Interviewer: A phenylalanine in a target loop touches all three CDRs of this nanobody. The target is a TfoX/Sxy family protein from Nitrososphaerota, possibly a single domain of it.

Its sequence is: MKFQKANAEMVSFFDAIAPAAGAGIEKRKMFGYPCRFVNGNLFMGLYNNNMILRLPENDRADFVKLGGKPFEPMPGRIMKEYVLVPKEMIRSRGLKAWIGRSLSYASALPPKQKKAKKKK

The starting nanobody is: QVQLVESGGGVVQTGDSLMLSCTVSGHTDGGLAMGWFRQTPRKQREFVAAISWFSDNTIYGNSVKGRFTVSRDNAKNMVYLRMNSLKPEDTAVYFCAVGIGDDDRPGDVDEYDYWGQGTQVTVSS

The predicted pose of the binder on its target:
Amino acid sequence: MKFQKANAEMVSFFDAIAPAAGAGIEKRKMFGYPCRFVNGNLFMGLYNNNMILRLPENDRADFVKLGGKPFEPMPGRIMKEYVLVPKEMIRSRGLKAWIGRSLSYASALPPKQKKAKKKK
Amino acid sequence: QVQLVESGGGVVQTGDSLMLSCTVSGHTDGGLAMGWFRQTPRKQREFVAAISWFSDNTIYGNSVKGRFTVSRDNAKNMVYLRMNSLKPEDTAVYFCAVGIGDDDRPGDVDEYDYWGQGTQVTVSS
Repeated sequence: MKFQKANAEMVSFFDAIAPAAGAGIEKRKMFGYPCRFVNGNLFMGLYNNNMILRLPENDRADFVKLGGKPFEPMPGRIMKEYVLVPKEMIRSRGLKAWIGRSLSYASALPPKQKKAKKKK
Repeated sequence: QVQLVESGGGVVQTGDSLMLSCTVSGHTDGGLAMGWFRQTPRKQREFVAAISWFSDNTIYGNSVKGRFTVSRDNAKNMVYLRMNSLKPEDTAVYFCAVGIGDDDRPGDVDEYDYWGQGTQVTVSS
């Protein structure tokens, strides 16, 4: 198993601004990168030293108008509900508000938690 | 809209190598990971391997580590599973899947939203 390590400075920043674990919020890793889930739904993550947020359509449109980008991890493969946070927005005062909107959106999605296991 | 098509399955002998391919077509809205799973008639679907769509990071199931290699070709929208040193125990239907993935629970099928129909691999003694 081989993981590319995330940039330590970016990981520290992510951990400082991301919502704390608890109240349905869970810290996970995806291919070695820190992420946050609420009720089993991804809402924010770090990928190759970029930050992504999961947002509803209207918020994504507003985010793009402010300089954000659609999340397109491969050419022609846009991940519809996600946006890429540009570096100039990483230290902006508005970032926590966008994270809050992301958490609120994902909290309203159908849960994907493993609270009641099914044995079949 | 989204279609995953496996190919490359067949009948081989113990010790042989085989390469499976998975072609992904259409727009995948929620997938950050491409995974391979396998299933035999008497067991639940078993995780084989996964690869990130945008990095070289990979995860392998314990039963295939060191024998199987997952890779991808982004230009062709393909994911591969190279299977070396095949054993009769590797006989199964192999499925590719696309989803978010989870390092701590890579075999959690609920993390994969799109699935292929499978390709049979049979390893004879």

What surrounds that ring?

Designer: Numbering sequentially along each chain, it is target Phe31, met by binder Ala33, Ser52, Asn57, Ile59 and Asp103. Every structure and binding effect here is computed rather than measured. Each round changes the template, meaning the best design so far.

Interviewer: What does W53F do in CDR2?

Designer: Its predicted effect is neutral, so the template stays. Tryptophan lies against target Met74 and Arg77, while the smaller phenylalanine keeps only Met74. Elsewhere, binder His27 meets target Lys80 and binder Asp113 pairs with target Lys112, perhaps offsetting the loss.

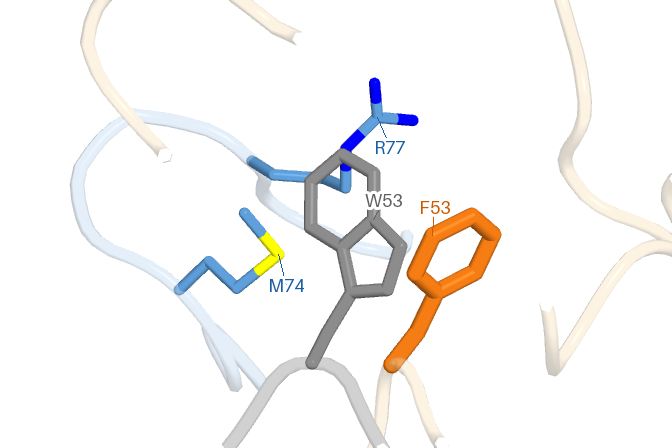
W53F beside Met74 and Arg77, with the old side chain gray, the new one orange and target residues blue. These views use one predicted model apiece and draw its polar contacts as dashes; only those that persist from model to model count as bonds in the text.

Interviewer: And W53I/N57S?

Designer: Also neutral in the prediction, and not kept. Isoleucine trades target Met74 and Arg77 for Pro73. Serine stays against target Phe3 and Phe31 but lacks asparagine's hydrogen bonds to the Gln4 and Phe31 backbone, which suggests those bonds are dispensable.

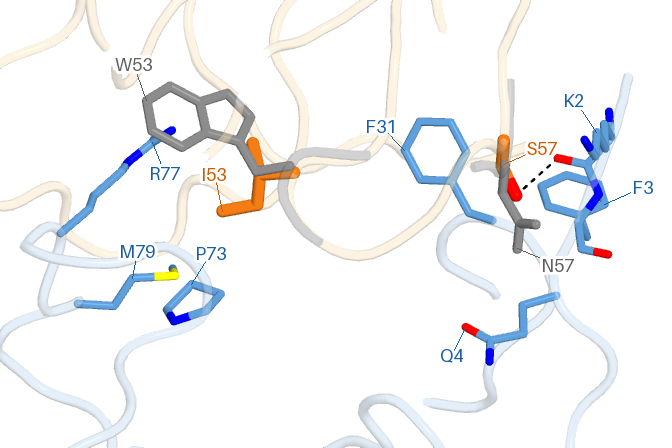
W53I/N57S with target Phe3, Gln4, Phe31, Pro73 and Arg77.

Interviewer: What about R105Q in CDR3?

Designer: The predicted effect is negligible, leaving the template alone. Glutamine removes a positive charge near target Arg28 and Lys114, which should ease repulsion, but finds no lasting partner. Binder Thr58 gains a backbone hydrogen bond with target Lys2, while binder Asp103 loses its own with target Lys29.

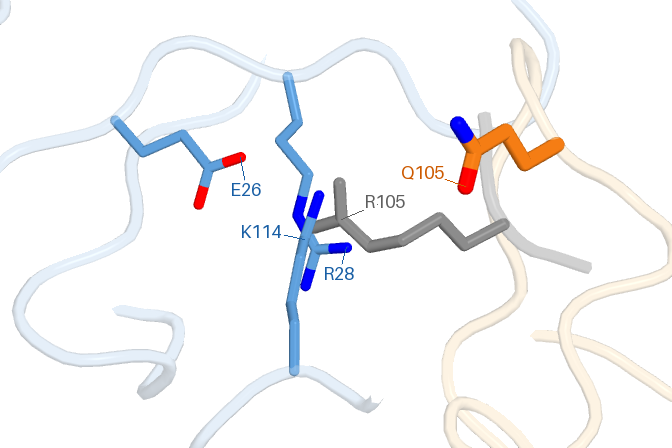
R105Q near target Glu26, Arg28 and Lys114.

Interviewer: How does L32M/S55L fare?

Designer: The predicted effect is negative, and the pair is dropped. Binder Leu32 nestles among target Met30, Phe71 and Met79, while binder Ser55 only grazes target Asn48. The variant cannot be placed reliably. Branched leucine may suit that hydrophobic patch better than flexible methionine, but either change could be responsible.

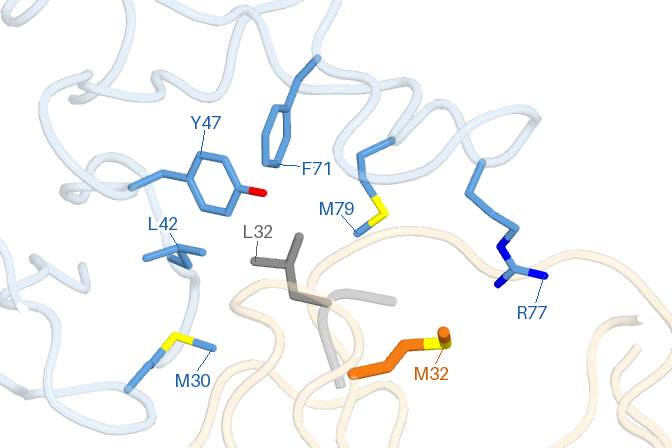
L32M among target Met30, Leu42, Tyr47, Phe71 and Met79.

Interviewer: What comes of I51W/D108Y?

Designer: A neutral predicted effect, so neither stays. Binder residue 51 hardly reaches target Phe31 with either side chain, and tyrosine forfeits aspartate's salt bridge to target Lys114. The nanobody shifts, bringing its Leu32 against target Leu42 and drawing its Phe54 off target Pro73.

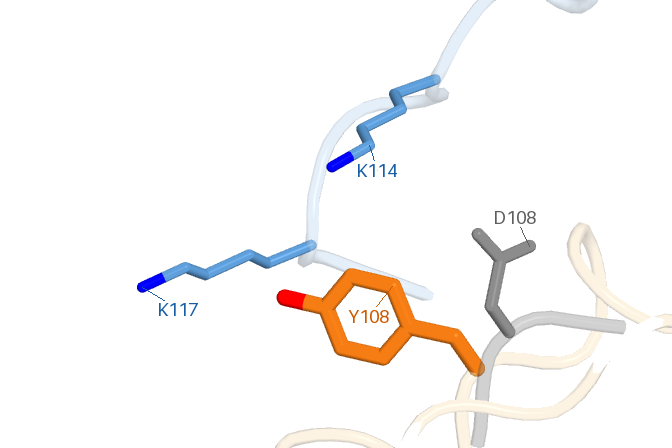
D108Y with target Lys114 and Lys117.

Interviewer: And S52R/F54Y in CDR2?

Designer: That pair has a negative predicted effect and is discarded. In the template, Ser52 sits against target Phe31, and Phe54 against target Tyr47 and Pro73. Both replacements are larger, so crowding is plausible, though there is no dependable model of the complex to confirm it.

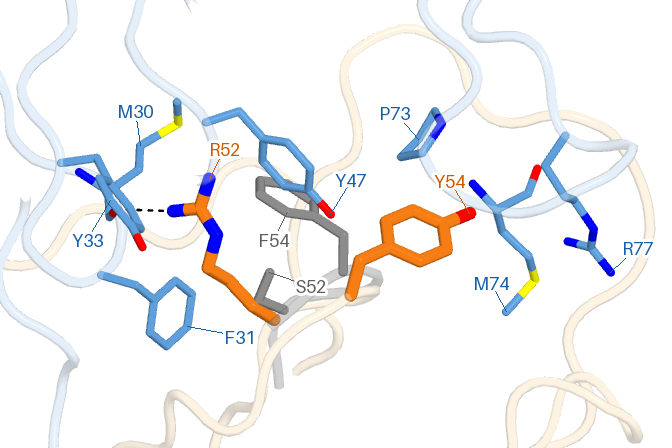
S52R/F54Y with target Phe31, Tyr33, Tyr47 and Pro73.

Interviewer: What happens with G30A/A33L in CDR1?

Designer: The predicted effect is negative, so the template holds. Binder Gly30 skims target Met79, and binder Ala33 rests on target Phe31. Leucine might be too bulky there, or losing glycine might strain the loop, but the variant's placement is too uncertain to tell.

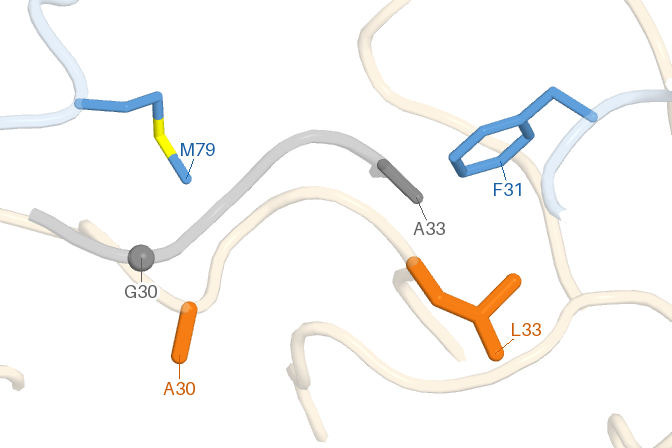
G30A/A33L beside target Phe31 and Met79.

Interviewer: What about D103H in CDR3?

Designer: Its predicted effect is negative, and aspartate stays. Binder Asp103 fits against target Phe3, Lys29, Met30 and Phe31, and hydrogen bonds to the backbone of Phe31 and Gly32. Histidine yields no trustworthy arrangement. A compact carboxylate probably accepts bonds from that loop in a way the larger ring cannot.

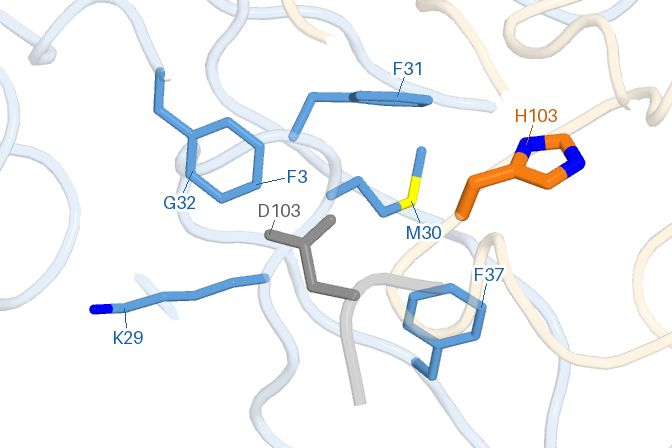
D103H laid onto the earlier design's pose, with target Phe3, Lys29, Met30, Phe31 and Gly32.

Interviewer: How does D29E/F54H compare?

Designer: It comes out neutral in the prediction and is not adopted. Glutamate puts negative charge near target Glu81. Histidine keeps target Tyr47 and the backbone bond to Asn48 but leaves Pro73, while binder Ser52 gains a hydrogen bond to target Tyr47. Gains and costs may cancel.

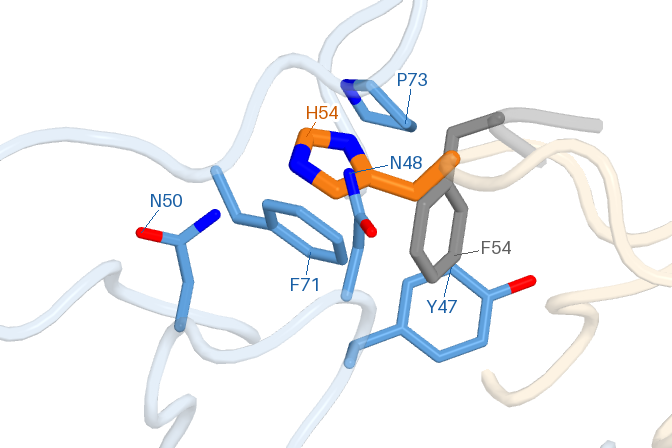
F54H with target Tyr47, Asn48 and Pro73.

Interviewer: And W53R/N57S?

Designer: Here the predicted effect is negative, so neither is retained. The template's contacts, Trp53 with target Met74 and Arg77 and Asn57 around target Phe31, give way to an unresolved complex. N57S was tolerated alongside isoleucine, so suspicion falls on arginine, whose charge may repel target Arg77.

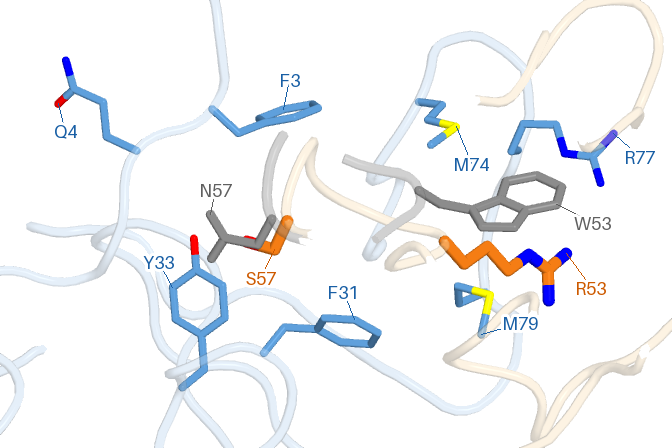
W53R/N57S with target Gln4, Phe31, Met74 and Arg77.

Interviewer: What does D29Y do?

Designer: The predicted effect is neutral, and the template stands. Aspartate brushes target Met79, Lys80 and Tyr82, whereas tyrosine leans on Lys80. A ring can cover lysine's hydrocarbon stem, but that apparently adds little here.

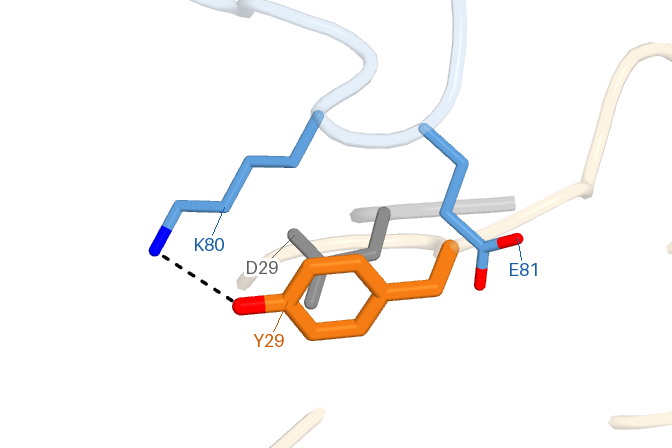
D29Y near target Lys80 and Glu81.

Interviewer: What about F54S?

Designer: The predicted effect is positive, and this becomes the template. Serine gives up target Pro73 but stays against Tyr47 and hydrogen bonds to it and Asn48. Binder Ser52 and the Leu32 backbone also gain bonds to target Tyr47. Since histidine, in a paired change, brought no benefit, small size may matter as well as polarity.

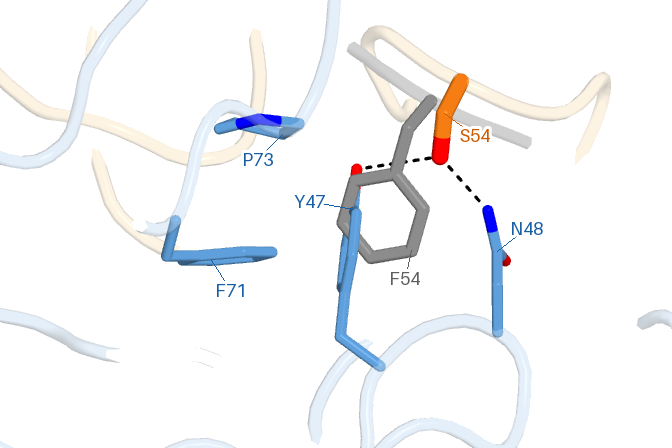
F54S with target Tyr47, Asn48, Phe71 and Pro73.

Interviewer: On that template, how does W53F/G101P fare?

Designer: Its predicted effect is positive, and both changes carry forward. Binder Phe53 covers target Pro73 and Met74, its backbone bonding to target Tyr47. Proline settles on target Phe31, which glycine scarcely reached, and may stiffen CDR3, although salt bridges to target Glu26 and Arg28 disappear. W53F alone was neutral, but on a different template, so the credit cannot be divided.

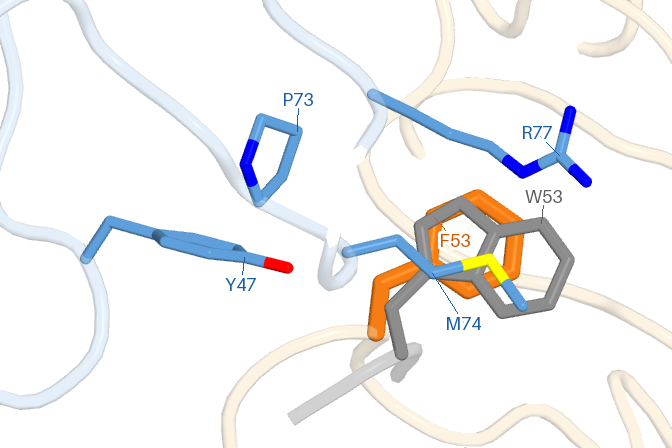
W53F with target Tyr47, Pro73, Met74 and Arg77.

Interviewer: And D29I/G107E?

Designer: The predicted effect is strongly negative, and the pair is rejected. Binder Asp29 lightly touches target Ile78, Met79 and Lys80, and binder Gly107 has no regular partner. No credible placement emerges for the variant, and those sparse contacts do not explain so large a loss.

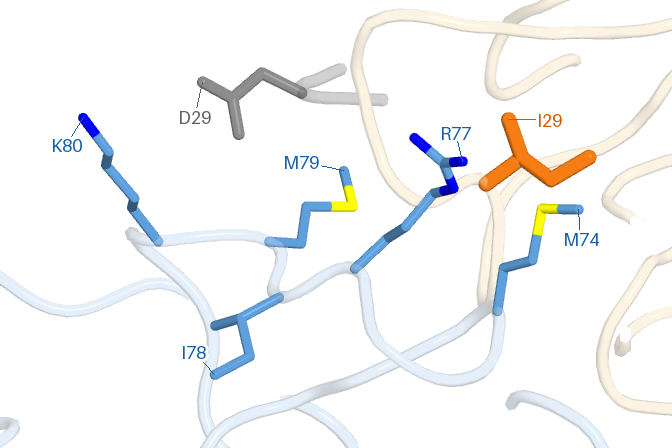
D29I laid onto the earlier design's pose, with target Ile78, Met79 and Lys80.

Interviewer: What follows from G30N/A50V?

Designer: A positive predicted effect, so both join the template. Valine keeps alanine's contact with target Phe31 and offers more hydrophobic surface. Asparagine, like glycine, grazes target Met79, and now also Arg54 and Lys112. Neighbouring binder Asp29 gains hydrogen bonds to the backbone of target Lys80 and Glu81, despite the latter's like charge. Either change could be the useful one.

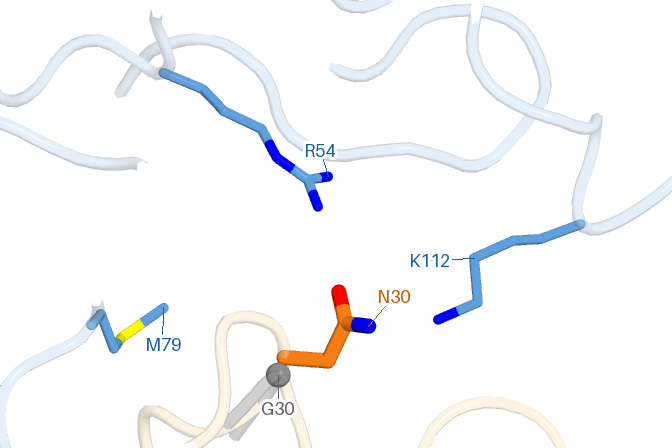
G30N with target Arg54, Met79 and Lys112.

Interviewer: What does D56P do in CDR2?

Designer: Its predicted effect is neutral, and it is left out. Aspartate just reaches target Lys2, while proline rests against Gln4. The loop seems to tolerate the rigid ring without profiting from it.

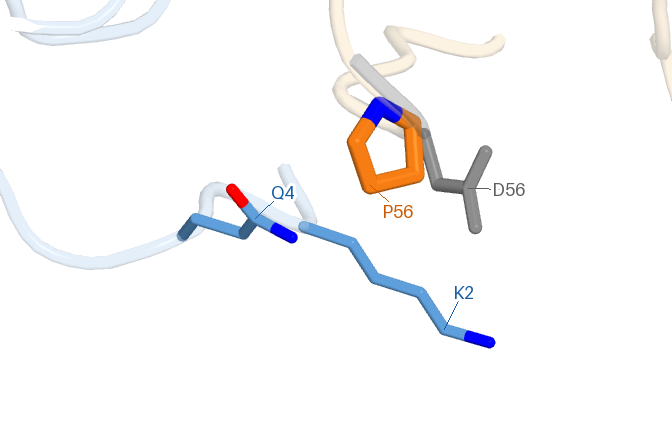
D56P beside target Lys2 and Gln4.

Interviewer: How about G31N in CDR1?

Designer: Negative in the prediction, so glycine remains. Glycine skims target Pro73 and Met79, asparagine only Met79. Despite gains elsewhere, binder Leu32 loses target Pro73, and hydrogen bonds from binder Gly26 to target Arg77 and binder Asp29 to target Glu81 vanish. Glycine may permit a loop shape that positions its neighbours.

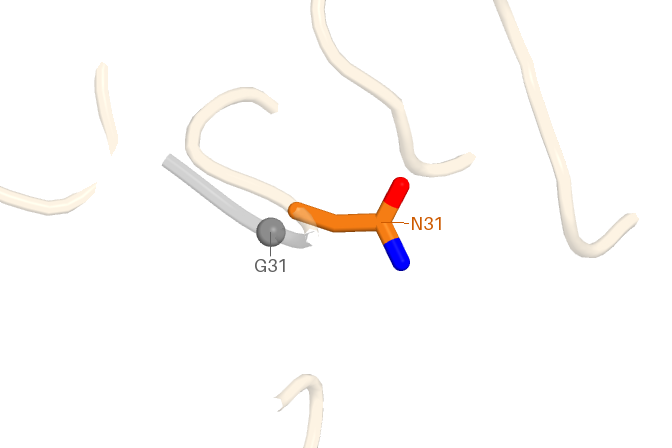
G31N, with no target residue close enough to be drawn.

Interviewer: And N57S by itself?

Designer: The predicted effect is neutral, and the template is unchanged. Asparagine lies against target Gln4 and Phe31. Serine keeps Phe31, adds Phe3 and bonds to the Gln4 backbone, so either small polar side chain appears to serve.

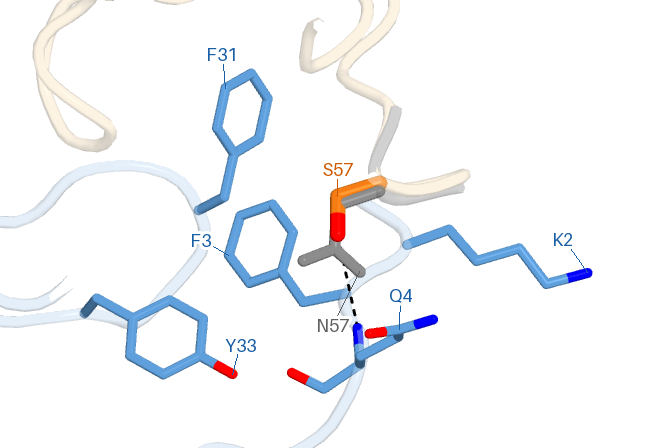
N57S with target Phe3, Gln4 and Phe31.

Interviewer: Which design is best overall?

Designer: The one carrying G30N/A50V/W53F/F54S/G101P. Against the start, its predicted effect is strongly positive, though confidence in the modelled interface is moderate.

Its sequence is: QVQLVESGGGVVQTGDSLMLSCTVSGHTDNGLAMGWFRQTPRKQREFVAVISFSSDNTIYGNSVKGRFTVSRDNAKNMVYLRMNSLKPEDTAVYFCAVGIPDDDRPGDVDEYDYWGQGTQVTVSS

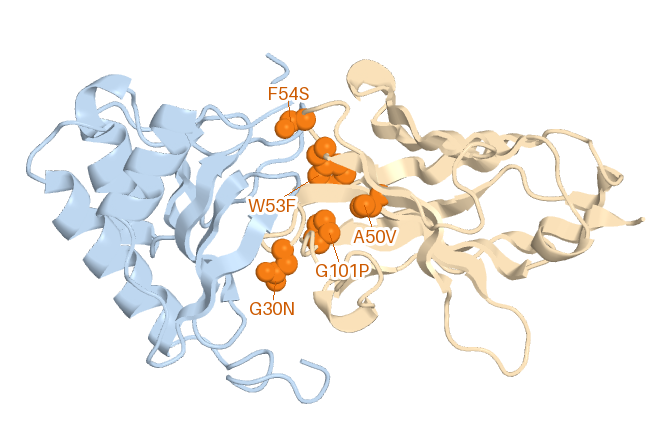
The whole final complex, target pale blue and binder pale orange, with side chains that differ from the start as orange spheres.

Interviewer: So what does this target want from a binder?

Designer: The predictions favor compact side chains around target Phe31, namely binder Ala33, Val50, Ser52 and Pro101, with Asp103 bonding to the target loop's backbone. They favor leucine at binder position 32 for the patch at target Met30, Phe71 and Met79, and a hydrophobic residue at binder position 53 over target Pro73 and Met74. The clearest single gain is small, polar Ser54, facing target Tyr47 and Asn48.

They disfavor histidine at binder position 103 and asparagine in place of Gly31. Paired changes also warn, less specifically, against bulk at positions 33 and 52, arginine at 53, and the combinations L32M/S55L and D29I/G107E. Acidic CDR3 residues pair with target Arg28, Lys112 and Lys117, but individual salt bridges seem expendable. The predictions favor a close fit around target Phe31 and hydrogen bonds to target Tyr47 above those peripheral charges.